An arginine on a helix of the transposase IS200-like domain-containing protein from Planctomycetota meets our starting minibinder in three ways: through a salt bridge, hydrogen bonds to backbone, and packing against leucines. All structures and changes in binding described here come from computation rather than measurement.

Target sequence: MPPHRKTCTRFNDAGHAHSLTFSCFKCQVFLSRDRSRQWFVESIERALCKHRYHLWAYVVMPEHVHLLVRPTEDRYDISLFLQSMKTSVTRKAVGFAKREAPSFLTRMLDRQPNGEEHYRFSQRGGGYDRNITEPKTLWHEIDYIHANPVRRGLCERPEDWKWSSAADHADIRSGPLRIDFDSLPRTADG

Starting binder, 87 residues: MLSPSARRFLRALLDPASTDDELDALSAEADDFFDALEDFAEELYEEGGPDGPAGEAFLAWFRRHFGPDGEEFRDEFAALVALAIRQ

Backbone model:
């Protein structure tokens, strides 16, 4: 039986929260439009429900997704959670392409070879997965996640990015994904 | 060449009657499908999309990974890759 191949080491420890950064199909391509971001949002929501995870923070960037989640049960498998998201996004993308983009296929298949080959394979990072157990680290990570669009020049304030939990945490408006505030650990002394 | 499990996953993915739970179960043994698609999407992105050598690279890649048995999925995969390039 051939060995299984993993792109990222994961530690499915009971009670740990996970800060996850990932892409699917070279995320820049799939996350550059609101339509594609909506597919990811729907797919995250489905995976959270199916695998029983709390969502504490998120951002959908043009090139990647960053989630802070905590399983509700002691036994869980982050790889299965991520697989459900990838499957769901893939299904939505295939359905869209079959309906809306058949002419792209014709143009691709008619092109003559240019003769040049590229031997580069993708980086083997299947994303980033960091276990978090301490509330201080958790709240710093939430701030880091929310600051992503500002650091990339997409908006002036974290709460201005539609595809983020920053507005939820600031109690300004509800974003496209629900945050489980009741399960968040309290900050020390406060 | 993709594994028999990955081919079952791809058939189910393209079948509108498949449920999400059925797809999840099949995808657990389809890592080679996602790995191959991610590798190819990276190559196409770096090669400048459909107007560069990507079209012929796709055909060569597709044959390498699916072989003759996979020809029934070619159009659907090409559409997915073309969407990935155009976004």

That arginine is the target's Arg91. Together with target Arg46 and Lys50, it forms a basic patch facing Asp20, Asp21 and Asp24 on binder helix 2. Binder helix 4 lies along a largely nonpolar stretch from target Ala93 to Met108. Every mutation below is in the binder.

## Design 1

Would A84M/R86E be a stronger or a weaker candidate than the starting binder?

Result: Stronger, the prediction suggests. On helix 4, Ala84 only grazes the target, whereas Met84 reaches its Phe25. In the tail, Arg86 rests on target Phe104, while Glu86 lies against target Arg33 and forms a salt bridge with Arg35. Added packing and complementary charge could each help. This becomes the running best.

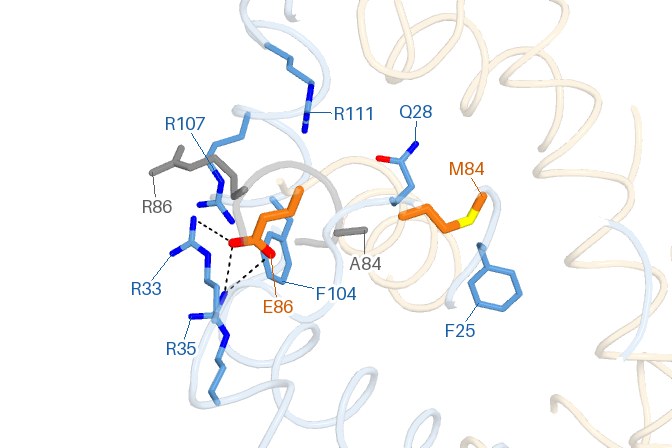
A84M/R86E near target Phe25, Arg33, Arg35 and Phe104, with old side chains gray, new ones orange and target residues blue. Only one of the repeated predictions is pictured each time, with dashes for its possible hydrogen bonds; only those that persist from model to model count as bonds in the text.

## Design 2

How does the P50L variant bind compared with the running best?

Result: About equally well, by prediction. The backbone of loop residue Pro50 hydrogen-bonds to target Arg111, while Leu50 finds no lasting partner, so that bond seems dispensable. The running best stands.

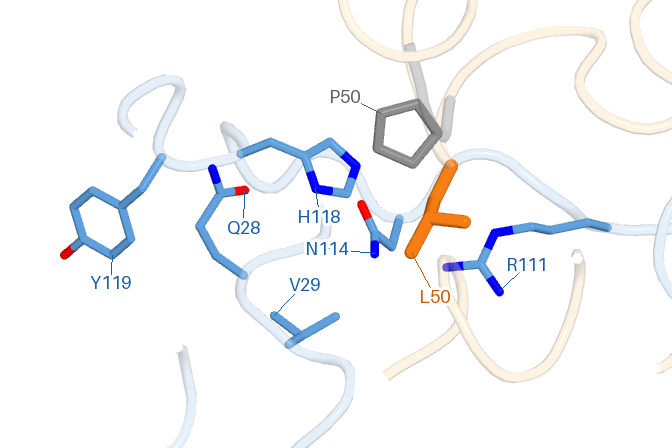
P50L with target Arg111, Asn114 and His118.

## Design 3

Does S18T/P50L/H65N give better affinity than the running best has?

Result: Yes, better predicted affinity. Loop residue 18 keeps its backbone bond to target Arg91, Leu50 brushes target Leu105 and Leu109, and position 65 on helix 3 has no stable contact before or after. The binder shifts, bringing its Leu13 onto target Val94 and its Leu14 backbone to target Lys98. P50L alone makes little difference, but the cause of this gain is not isolated. All three mutations are carried forward.

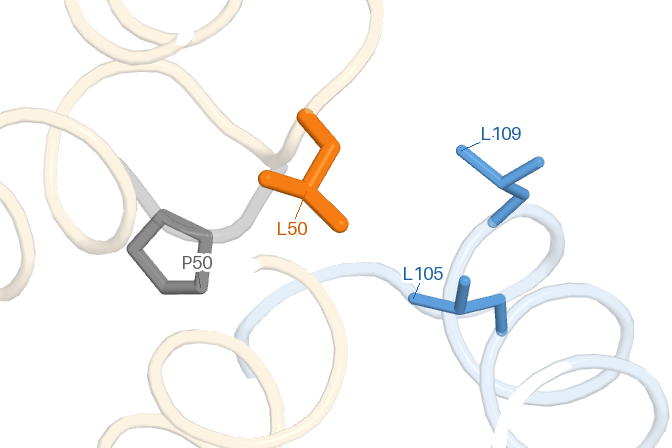
P50L near target Leu105 and Leu109, with the old binder overlaid on the new pose.

## Design 4

True or false: T18A/S27D weakens binding?

Result: True, predicted binding is weaker. Ala18 preserves the backbone bond to target Arg91. On helix 2, Ser27 touches target Gln83 and hydrogen-bonds to Thr87; Asp27 keeps only Gln83, and the pose shifts. A small hydroxyl may fit here better than a charge, though T18A could also contribute. Neither is kept.

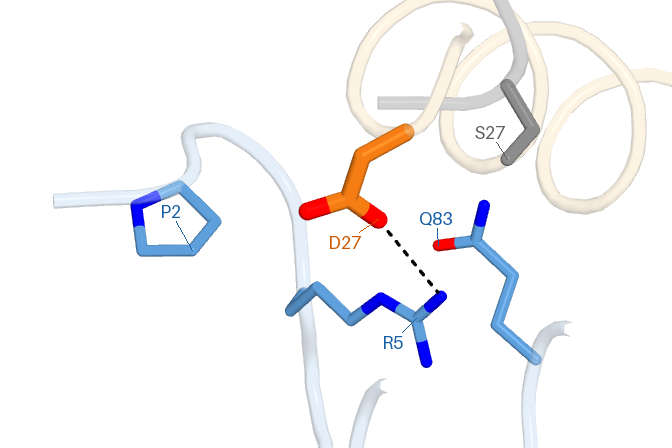
S27D near target Arg5 and Gln83, with the old binder overlaid on the new pose.

## Design 5

Would A41M make a stronger or a weaker candidate?

Result: Weaker, as modelled. Ala41 on helix 2 skims target Gln28, whereas Met41 presses against target Cys27. The binder moves, losing the helix 1 contacts with target Val94 and Lys98 while gaining others. The added bulk may cost more elsewhere than it earns locally, and alanine stays.

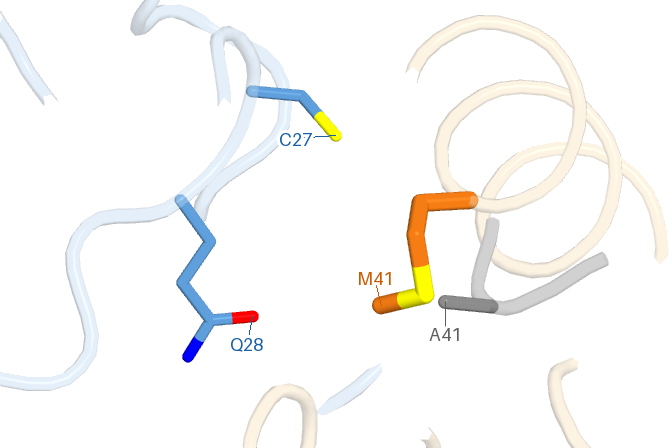
A41M beside target Cys27 and Gln28.

## Design 6

How does E38R/E42D compare with the running best?

Result: It is predicted to bind far more weakly. Glu38 on helix 2 lies against target Phe25 and Lys26 and pairs with Lys86; Arg38 exchanges these for target Arg5 in a shifted pose. Asp42 bonds to target Ser122 and Arg124, where Glu42 has only glancing contacts. Placing a positive charge near two lysines plausibly outweighs that gain. Both mutations are dropped.

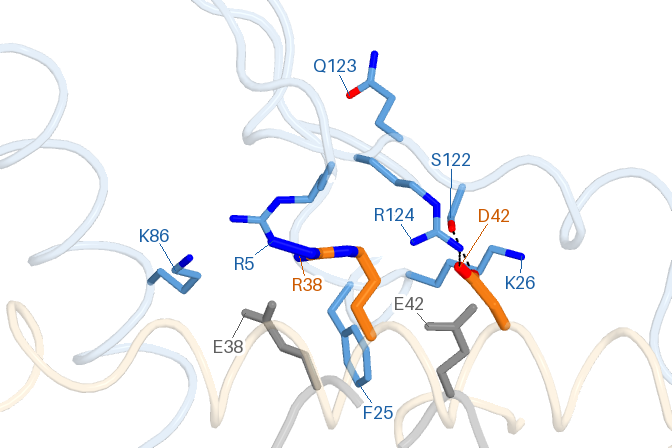
E38R/E42D among target Arg5, Phe25, Lys26, Lys86, Ser122 and Arg124.

## Design 7

Does D21L/L37V/E86D improve affinity over the running best?

Result: No, predicted affinity is much poorer. Beforehand, Asp21 pairs with target Arg46 and Lys50, Leu37 grazes target Phe25, and Glu86 pairs with target Arg33 and Arg35. Removing one acid and shortening another could disrupt both charged patches, but the variant cannot be placed reliably, so its contacts are unknown. It is discarded.

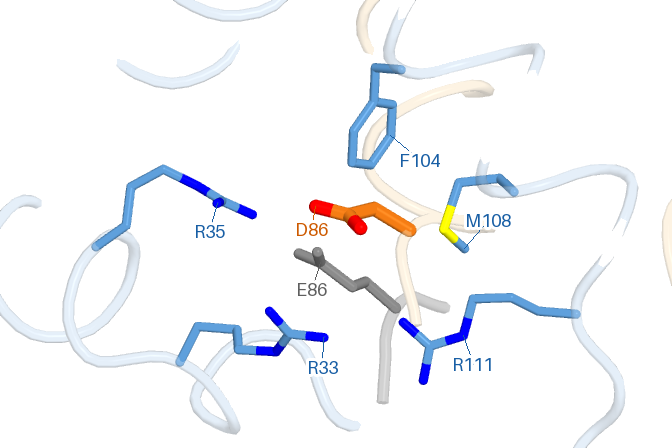
E86D overlaid on the earlier pose, near target Arg33, Arg35 and Phe104.

## Design 8

True or false: A79T/Q87L makes a weaker binder?

Result: True, a much weaker one by prediction. Ala79 on helix 4 nestles against target Ala97, Ala101 and Leu105, and terminal Gln87 hydrogen-bonds with target Arg33, Arg111 and Asn114. Threonine may crowd a tight spot, and leucine's side chain cannot hydrogen-bond, but no dependable pose is available to check either idea. The running best is unchanged.

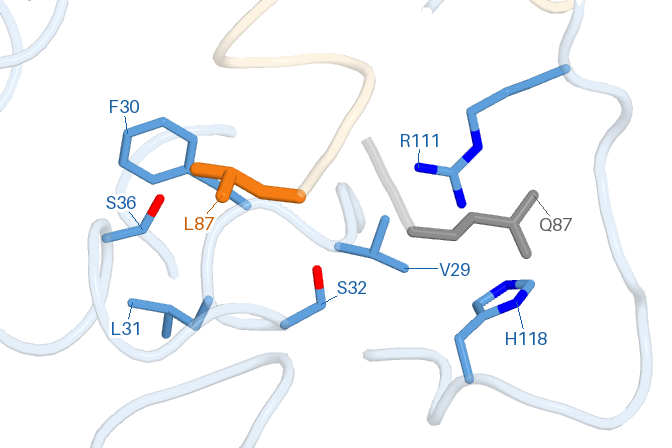
Q87L overlaid on the earlier pose, near target Val29, Ser32 and Arg111.

## Design 9

Would D21E/A82G be a stronger or a weaker candidate?

Result: Far weaker, the modelling indicates. Glu21 retains the charge yet loses the salt bridges to target Arg46 and Lys50. On helix 4, Gly82 scarcely reaches target Phe104 and Met108, both of which Ala82 contacts; glycine also tends to destabilize helices. Either change could be responsible, and neither is retained.

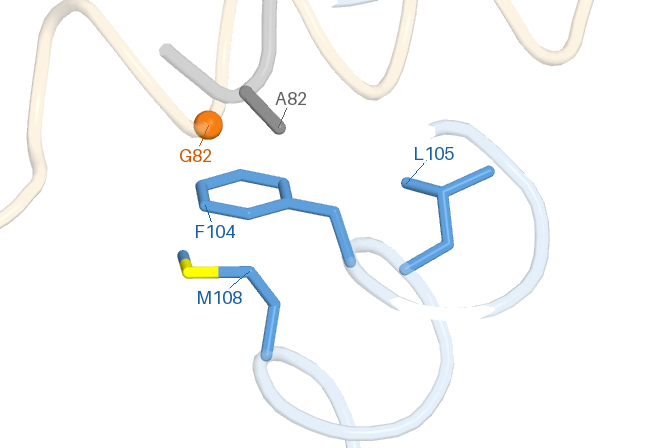
A82G facing target Phe104, Leu105 and Met108.

## Design 10

How does the L14M variant bind relative to the running best?

Result: More tightly, according to the prediction. Met14 on helix 1 keeps leucine's backbone bond to target Lys98 and adds packing against target Val94. Its longer, flexible side chain probably reaches a nonpolar surface that branched leucine misses. L14M joins the running best.

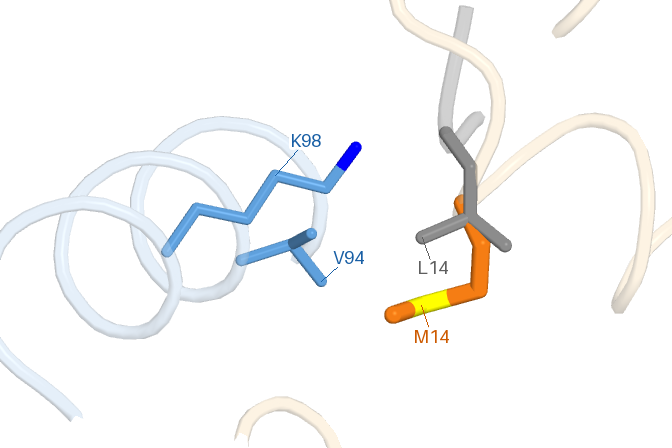
L14M beside target Val94 and Lys98.

## Design 11

Does E38D/L59D give this binder better affinity?

Result: Yes, computed affinity improves. Like Glu38, Asp38 rests on target Phe25 and Lys26. It adds a hydrogen bond to the Lys26 backbone and makes the salt bridge to target Lys86 seen earlier with glutamate. The shorter acid may fit better, although L59D on helix 3, without consistent target contact either way, could act indirectly. Both are carried forward.

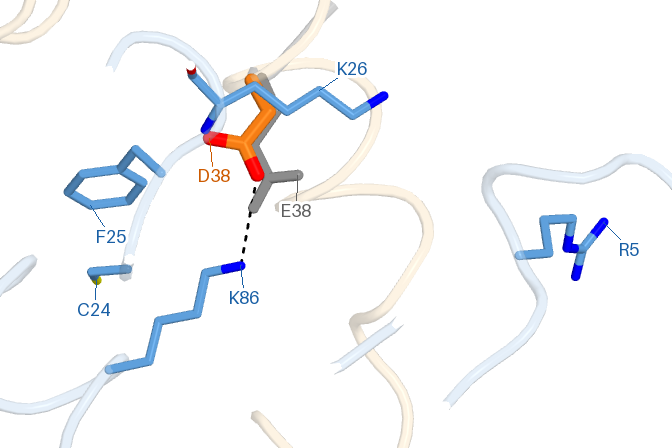
E38D with target Phe25, Lys26 and Lys86.

## Design 12

True or false: T18V/V81I weakens the binder's hold?

Result: True, binding is expected to weaken. Val18 keeps the backbone bond to target Arg91, and neither valine nor isoleucine at binder position 81 steadily touches the target. The contacts do not explain this decline. The pair is set aside.

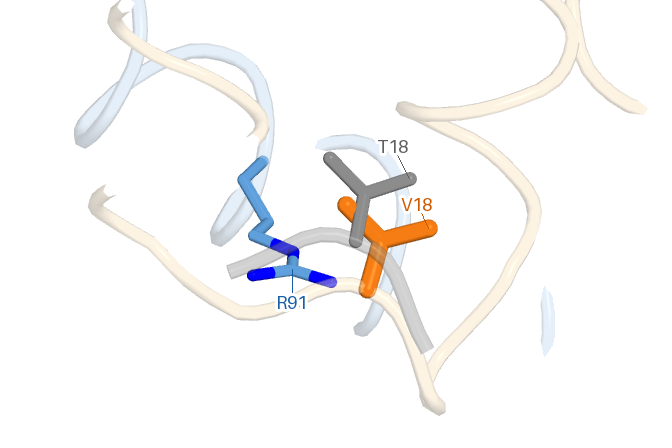
T18V beside target Arg91.

## Design 13

Would A79W/L83M yield a stronger or a weaker candidate?

Result: A far weaker one, as predicted. Ala79 sits against target Ala97, and Leu83 fits among target Trp39, Ala93, Phe96 and Phe104. Tryptophan may be too bulky, or methionine may suit that pocket poorly; with no trustworthy pose, both remain guesses. Neither mutation is adopted.

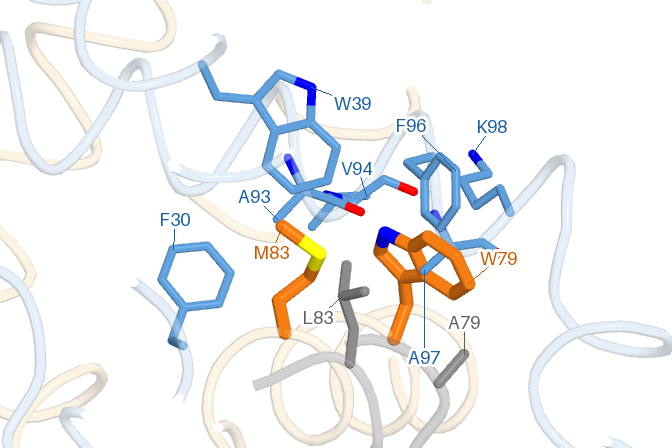
A79W/L83M overlaid on the earlier pose, near target Trp39, Ala93, Phe96 and Ala97.

## Design 14

How does M84R/E86R bind compared with the running best?

Result: Much more weakly in the model, and in a different pose. Arg84 keeps target Phe25 but loses Phe30. Arg86 gives up glutamate's salt bridges to target Arg33 and Arg35 and makes only faint contacts elsewhere. Charge repulsion is a plausible contributor, consistent with Design 1. The running best stays.

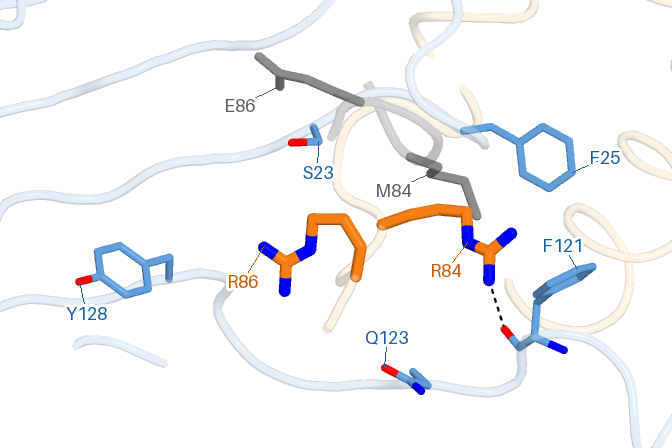
M84R/E86R near target Phe25, Gln123 and Tyr128, with the old binder overlaid on the new pose.

## Design 15

Does D24S/D38W offer better affinity than the running best?

Result: No, far poorer predicted affinity. Ser24 still hydrogen-bonds to target Ser84 but loses aspartate's salt bridges to target Arg46 and Lys50. Trp38 keeps target Phe25 while giving up Lys26 and Lys86. Stripping acids from this basic surface probably explains the drop, and both mutations are rejected.

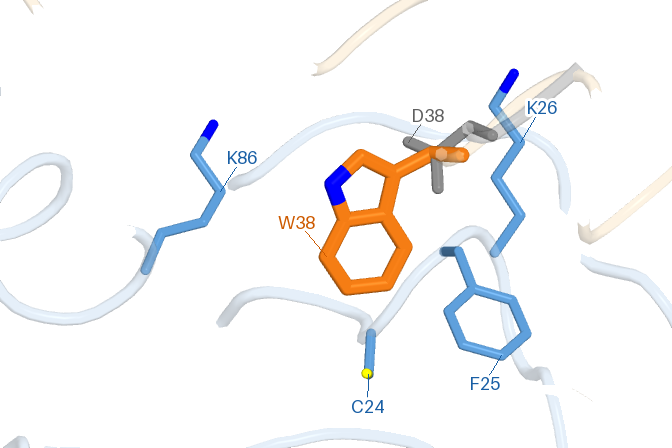
D38W with target Phe25, Lys26 and Lys86.

## What this target wants

The overall best, from Design 11, carries L14M/S18T/E38D/P50L/L59D/H65N/A84M/R86E. It is predicted to bind far better than the starting binder, with a confidently modelled interface.

Final sequence: MLSPSARRFLRALMDPATTDDELDALSAEADDFFDALDDFAEELYEEGGLDGPAGEAFDAWFRRNFGPDGEEFRDEFAALVALMIEQ

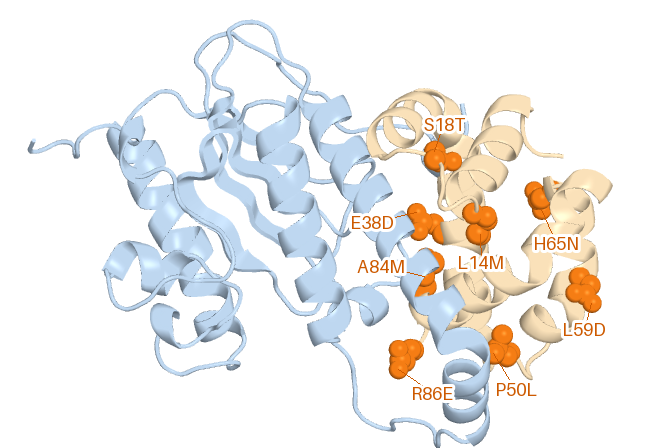
The final complex, with the target pale blue, the binder pale orange and side chains that differ from the start as orange spheres.

The predictions favor binder acids facing the target's basic patches: aspartates at 20, 21 and 24 for Arg46, Lys50 and Arg91, aspartate at 38 for Lys86, and glutamate at 86 for Arg33 and Arg35. They also favor fitted nonpolar contacts, with binder Met14 on target Val94, binder Leu83 in the aromatic pocket around target Trp39, and binder Met84 on target Phe25 and Phe30. Small residues appear to suit binder positions 27 (serine) and 41, 79 and 82 (alanine).

The predictions discourage removing or reversing those negative charges, adding bulk at 41 or 79, and placing aspartate at 27 or glycine at 82. Most of these preferences are inferred from combined mutations; only those at 14 and 41 rest on single changes.